# Mutating a minibinder against a bacterial NifU domain

The target was a bacterial NifU C-terminal domain-containing protein, from the NIF system of iron-sulfur cluster assembly.

Target sequence: MQSLENRVIELMQTLRPYLQEDEGDIEFVRFEDETSVLEVRFLGNCKTCPLSAMTLRAGIERYLLARIPEIRRVESVP

The binder was a 91-residue miniprotein with this starting sequence: QNHFTFNLKGSSPKEQALEIAEQSKEYMIEFLAEKVGLPESLFEKLMDHFVKNFVKNANDPEKQLKTFLKMKRIHRMSKSKIKKLAKKYNQ

The site on the target was mostly helical. Pro50, Leu51, Ala53, Met54, Ala58 and Gly59 formed a nonpolar patch, accompanied by Tyr18 and Tyr63, an acidic edge at Glu21 to Glu23, and the basic Arg62 and Arg67.

All structures and binding effects came from a structure prediction model and its assessment of the interface, not from measurement. Each round mutated the parent sequence, meaning the best binder up to that point.

## Helix 3 and the N-terminal loop

Round 1 applied p.Arg76Val to a helix 3 arginine that formed a salt bridge with target Asp22. Predicted affinity was about the same, and the parent sequence stayed. Valine made no lasting contact with the target, which suggested that the bridge had contributed little.

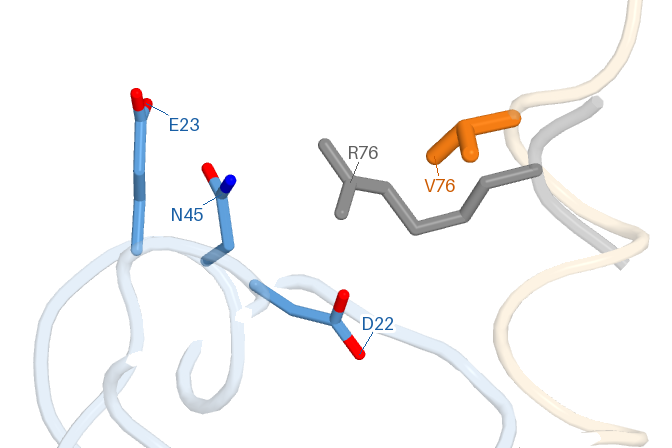
Binder p.Arg76Val near target Asp22, Glu23 and Asn45, with the old side chain in gray, the new one in orange and target residues in blue. Here and below, any dashes link polar atoms that lie close in one sampled model; the description keeps to bonds found in a majority of the models.

Round 2 tested p.Pro61Phe, also in helix 3, where the proline rested against target Ala66. The mutation was predicted to leave binding essentially unchanged and was not kept. Phenylalanine reached target Leu15, Gly59 and Tyr63, but binder Glu62 lost Tyr63 and binder Leu65 lost both Gly59 and Tyr63. The ring seemed mainly to take over its neighbors' contacts.

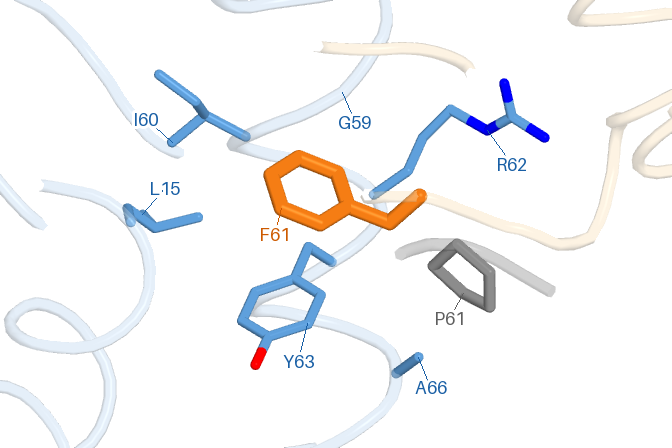
Binder p.Pro61Phe among target Leu15, Gly59, Tyr63 and Ala66.

In round 3, p.Leu8Asn replaced a loop leucine that only grazed target Arg62. Predicted affinity held level, so leucine remained. The asparagine found no regular partner, consistent with a peripheral position.

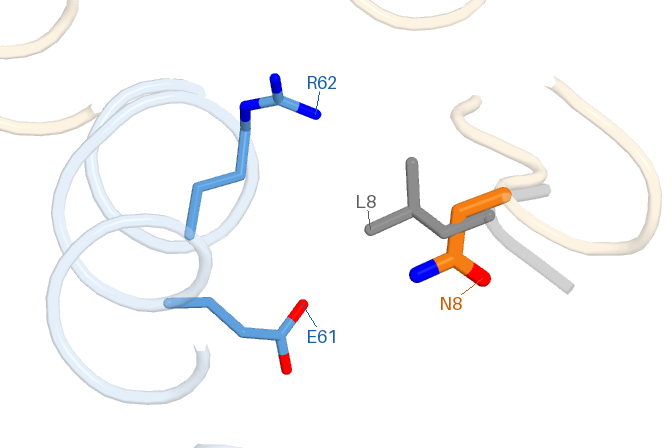
Binder p.Leu8Asn near target Glu61 and Arg62.

Round 4 combined p.His75Leu + p.Arg76Tyr in helix 3. The histidine lay against target Pro50 and Leu51, and the arginine paired with target Asp22. No clear change in binding was predicted, and neither mutation was retained. Leucine kept only the Leu51 contact, tyrosine hydrogen-bonded to the backbone of target Asn45, and binder Lys72 lost its own bridge to Asp22. These changes may have offset one another or simply mattered little.

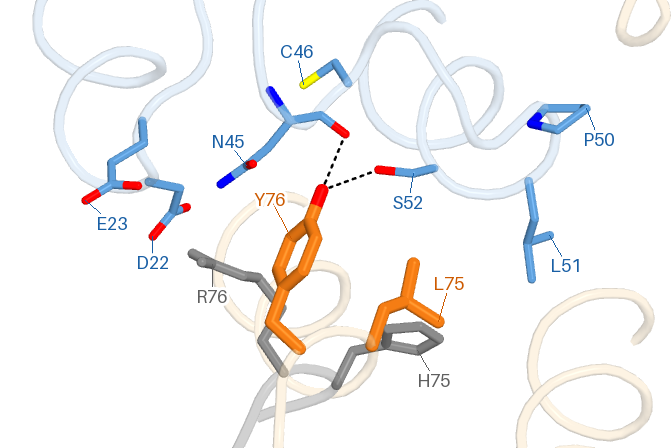
Binder p.His75Leu + p.Arg76Tyr with target Asp22, Asn45, Pro50 and Leu51.

## The surface around target Arg62, Tyr18 and Leu51

Round 5 introduced p.Gln16Trp + p.Lys66Trp. The glutamine, in helix 1, hydrogen-bonded to target Arg62, while the helix 3 lysine leaned on target Tyr18. Predicted affinity was similar, and the pair was set aside. Binder Trp16 lay against Arg62 without the hydrogen bond, and Trp66 touched target Tyr18 and Glu21. The larger rings apparently offered no net advantage beside these polar groups.

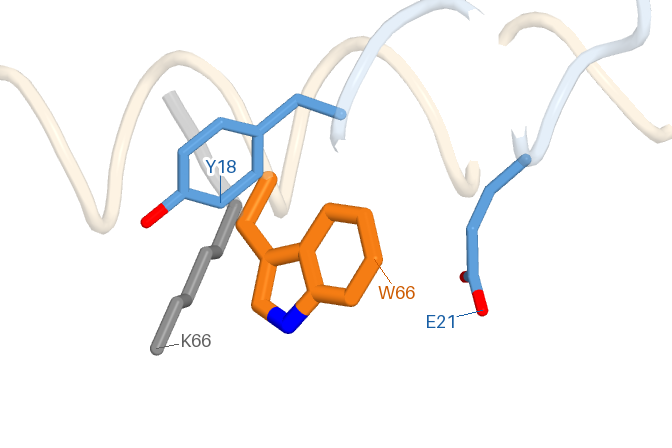
Binder p.Lys66Trp beside target Tyr18 and Glu21.

Round 6 made p.Ser24Tyr in helix 1, where serine just brushed target Met54. This was predicted neither to strengthen nor to weaken binding, and the parent sequence stood. Tyrosine reached target Leu51, but that contact alone seemed insufficient to matter.

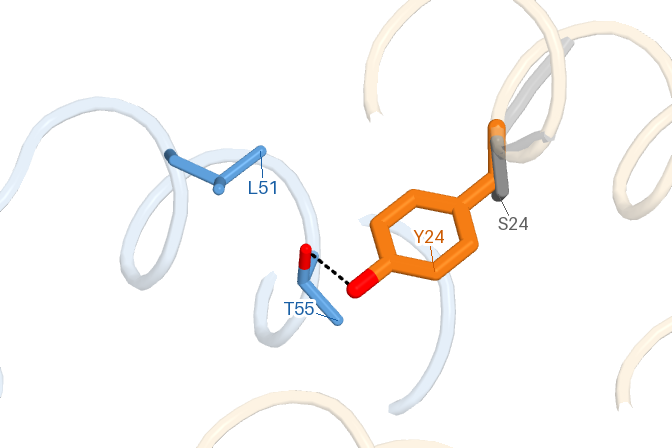
Binder p.Ser24Tyr near target Leu51 and Thr55, with the old binder superimposed on the new pose.

In round 7, p.Phe54Tyr added a hydroxyl to a helix 2 ring in marginal contact with target Ala58. Predicted affinity was higher, and the variant became the parent sequence. Tyrosine settled against Ala58 and hydrogen-bonded to its backbone, although binder Lys72 lost touch with target Cys49. Alanine's small side chain can leave the backbone accessible, and the hydroxyl probably used that opening to anchor the ring.

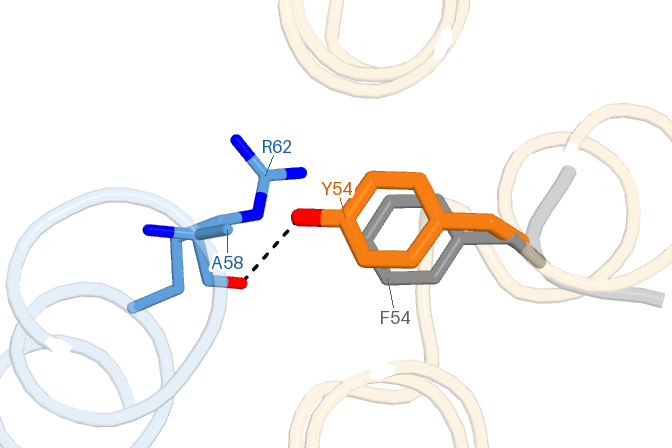
Binder p.Phe54Tyr beside target Ala58 and Arg62.

Round 8 paired p.Leu8Phe + p.Glu62Lys. The loop leucine now had no consistent target contact, whereas the helix 3 glutamate hydrogen-bonded to target Tyr18, touched Tyr63 and formed a salt bridge with Arg67. The pair was predicted to weaken binding and was dropped. Phenylalanine stayed off the target, and lysine kept only Tyr63, with some repacking elsewhere in helix 3. Reversing the charge beside target Arg67 was the likelier cause, though it was not tested alone.

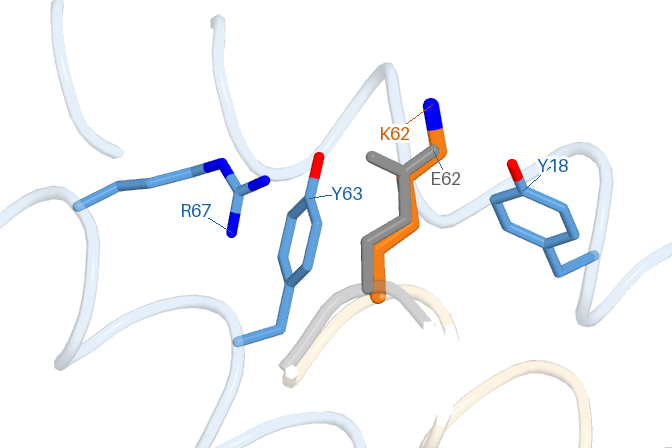
Binder p.Glu62Lys with target Tyr18, Tyr63 and Arg67.

## The nonpolar patch from target Pro50 to Gly59

Round 9 brought in p.Tyr27Phe + p.Lys72Arg. The helix 1 tyrosine contacted target Pro50, Leu51 and Met54, and the helix 3 lysine touched Leu51. Together the mutations were predicted to strengthen binding, and both entered the parent sequence. Phenylalanine retained Leu51 and Met54. Arginine kept Leu51 while adding a salt bridge to target Asp22 and a hydrogen bond to Thr55. Binder Phe4, Met28 and Phe31 also gained contacts with target Ala53, Leu51 and Pro50, respectively, while binder Phe6 lost target Met54. Arginine's broad charged group may have linked polar partners as the less polar ring helped nearby residues pack, but their contributions could not be separated.

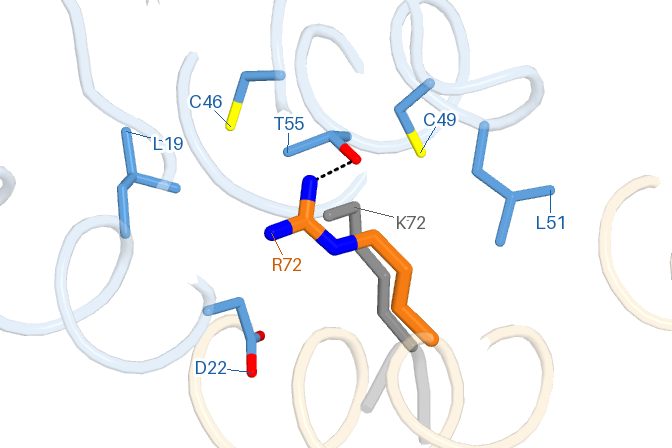
Binder p.Lys72Arg among target Asp22, Cys49, Leu51 and Thr55.

Round 10 tested p.Phe4Asn + p.Phe27Trp. Binder Phe4, in the loop, covered target Ala53 and Met54, while binder Phe27 met target Leu51 and Met54. Predicted affinity was lower, so both phenylalanines stayed. Asparagine made no persistent contact and tryptophan only skimmed Met54, although binder Arg76 gained a salt bridge to target Asp22. Lost nonpolar packing at either position, or both, plausibly explained the decline.

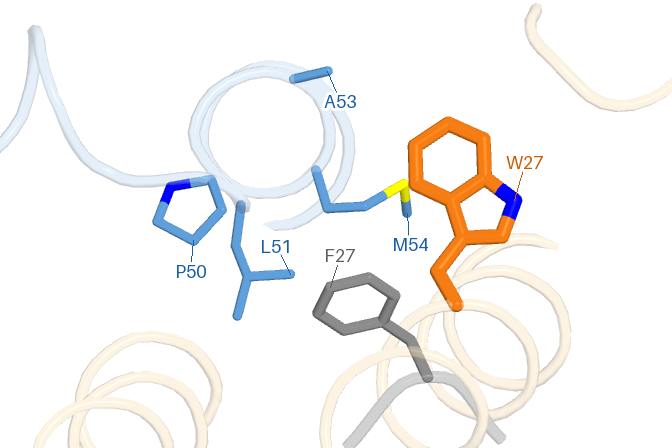
Binder p.Phe27Trp near target Pro50, Leu51, Ala53 and Met54.

In round 11, p.Phe68Met replaced a helix 3 ring seated on target Met54, Thr55 and Ala58. Predicted affinity was comparable, and the parent sequence was unchanged. Methionine held Met54 and Ala58. Among the surrounding shifts, binder Tyr54 gained a hydrogen bond to target Arg62, while binder Phe27 lost target Met54 and binder Leu69 lost target Leu19. An aromatic ring appeared dispensable here.

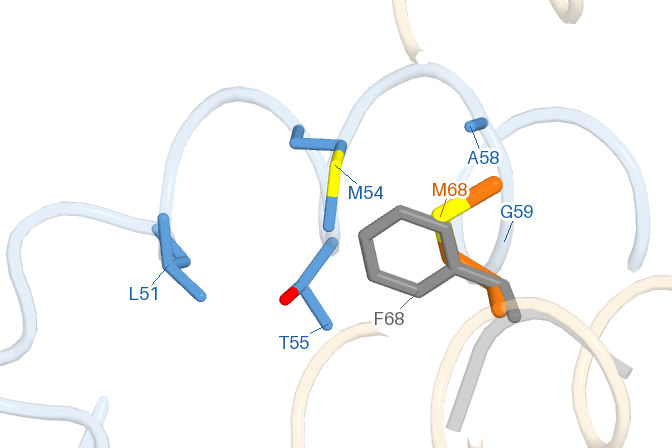
Binder p.Phe68Met facing target Met54, Thr55, Ala58 and Gly59.

Round 12 applied p.Phe68Ile to the same ring over target Met54, Thr55 and Ala58. Predicted affinity was higher, making this the new parent sequence. Isoleucine touched target Met54, Ala58 and Gly59, and binder Met71 reached Met54, although binder Arg72 lost its hydrogen bond to Thr55. Binder Met28 and Phe31 gained contacts too, but they had done so in round 11 without benefit. The compact, branched side chain may have fitted the surface at target Ala58 and Gly59 better than either phenylalanine or flexible methionine.

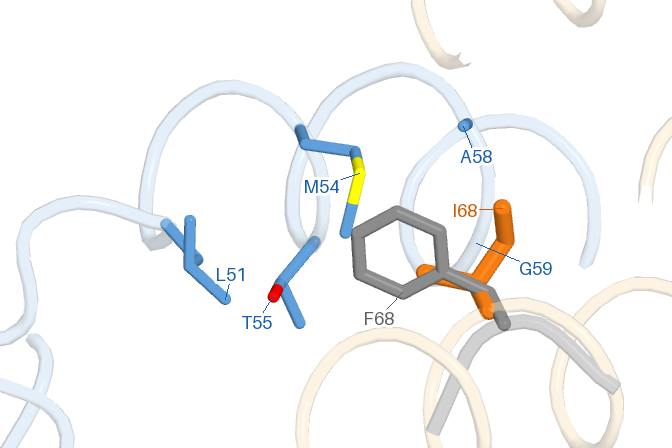
Binder p.Phe68Ile facing target Met54, Thr55, Ala58 and Gly59.

## Helix 2 and the interface margins

Round 13 combined p.Ala17Lys + p.Tyr54Asp. The helix 1 alanine scarcely reached target Arg62. The tyrosine sat against target Ala58 and hydrogen-bonded both to its backbone and to Arg62. The combination was predicted to weaken binding and was discarded. Lysine found no stable partner, and aspartate formed a salt bridge with Arg62 but lost Ala58. In the binder's loop, Phe4 left the target and Phe6 partly replaced it. The new bridge probably could not substitute for the tyrosine, though the lysine may also have contributed.

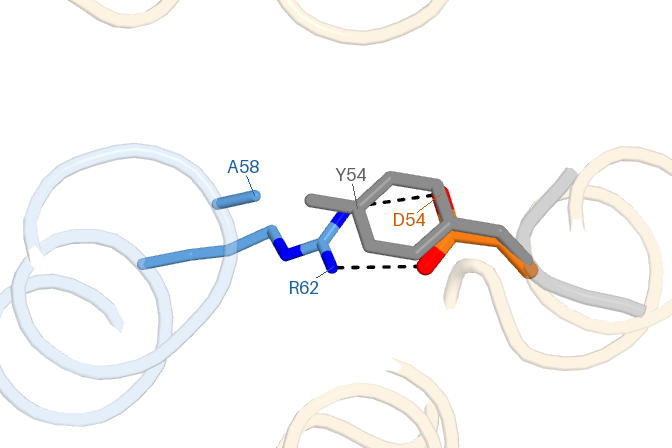
Binder p.Tyr54Asp beside target Ala58 and Arg62.

Round 14 made p.Phe31Met + p.Tyr54Trp, changing a helix 1 ring on target Pro50 and Leu51 along with the tyrosine on target Ala58 and Arg62. Predicted affinity was much lower, and neither mutation was kept. Methionine preserved its predecessor's contacts, while tryptophan touched Ala58 without either hydrogen bond. Other contacts shifted, including binder Ile68 losing target Met54. The missing hydrogen bonds and extra bulk at binder position 54 were plausible causes, but the pairing left this uncertain.

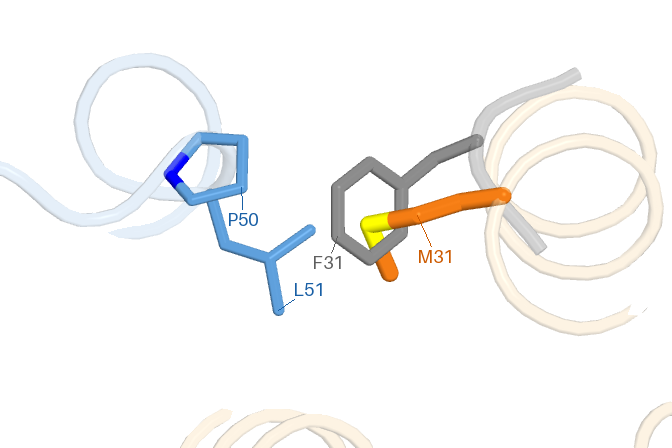
Binder p.Phe31Met beside target Pro50 and Leu51.

In round 15, p.Tyr54Asn changed only the tyrosine that engaged target Ala58 and Arg62. It was predicted to weaken binding greatly, and tyrosine was retained. Asparagine made no sustained contact with the target. Although able to form hydrogen bonds, it was probably too short to span the gap.

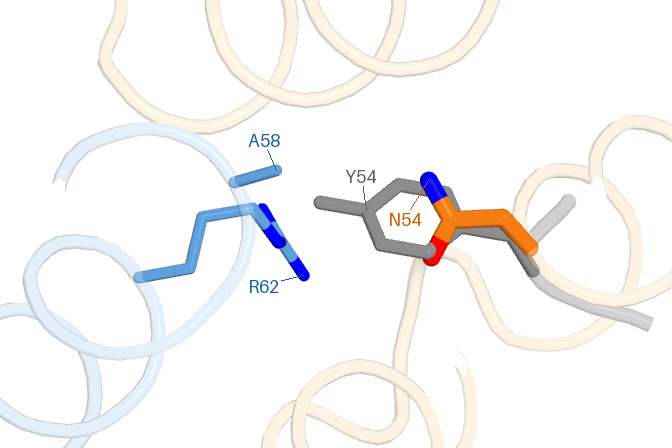
Binder p.Tyr54Asn beside target Ala58 and Arg62.

Round 16 tested p.Arg76Ala, where the arginine now hydrogen-bonded to the backbone of target Asp22. Predicted affinity hardly moved, and the parent sequence stayed. Alanine had no dependable target contact, echoing valine in round 1 and again suggesting that this position contributed little.

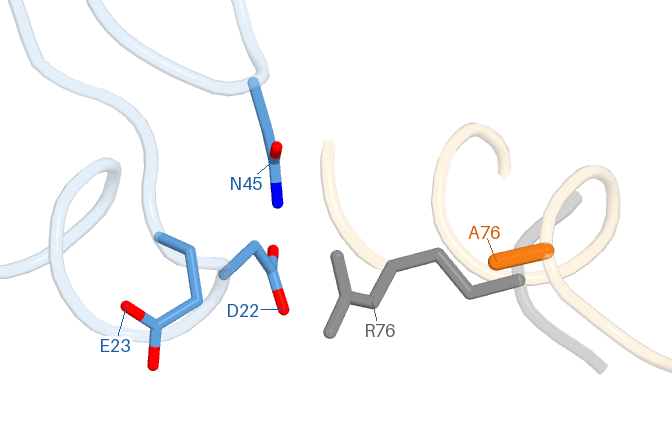
Binder p.Arg76Ala near target Asp22, Glu23 and Asn45.

## The whole interface

The best design came from round 12 and carried p.Tyr27Phe + p.Phe54Tyr + p.Phe68Ile + p.Lys72Arg. Its predicted affinity was much higher than that of the starting design, and its interface was modelled with confidence.

Final sequence: QNHFTFNLKGSSPKEQALEIAEQSKEFMIEFLAEKVGLPESLFEKLMDHFVKNYVKNANDPEKQLKTILKMRRIHRMSKSKIKKLAKKYNQ

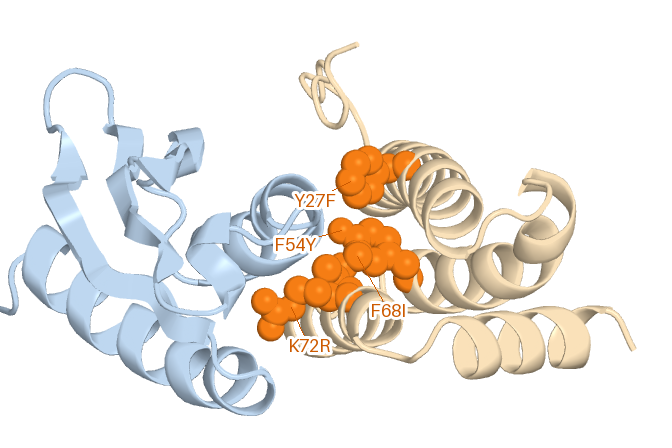
The final complex, with the target in pale blue, the binder in pale orange and side chains that differ from the start as orange spheres.

The predictions most clearly favored tyrosine at binder position 54, where a ring could rest on target Ala58 and hold a hydroxyl within reach of that residue's backbone and Arg62. At position 68 they favored compact, branched isoleucine. They also favored nonpolar cover for target Pro50, Leu51 and Met54, supplied by binder Phe4, Phe27, Met28, Phe31 and Met71. The preferred design matched charges around this patch, with binder Arg72 facing target Asp22 and binder Glu62 near target Tyr18 and Arg67. The evidence for positions 4, 27, 62 and 72 came only from paired mutations.

The predictions argued against a short side chain at binder position 54 and, less certainly, against tryptophan at 27 or 54, a small polar residue at 4 and a positive charge at 62. Added aromatic bulk at 16, 24, 61 or 66 brought no predicted gain, and position 76 tolerated every replacement tried.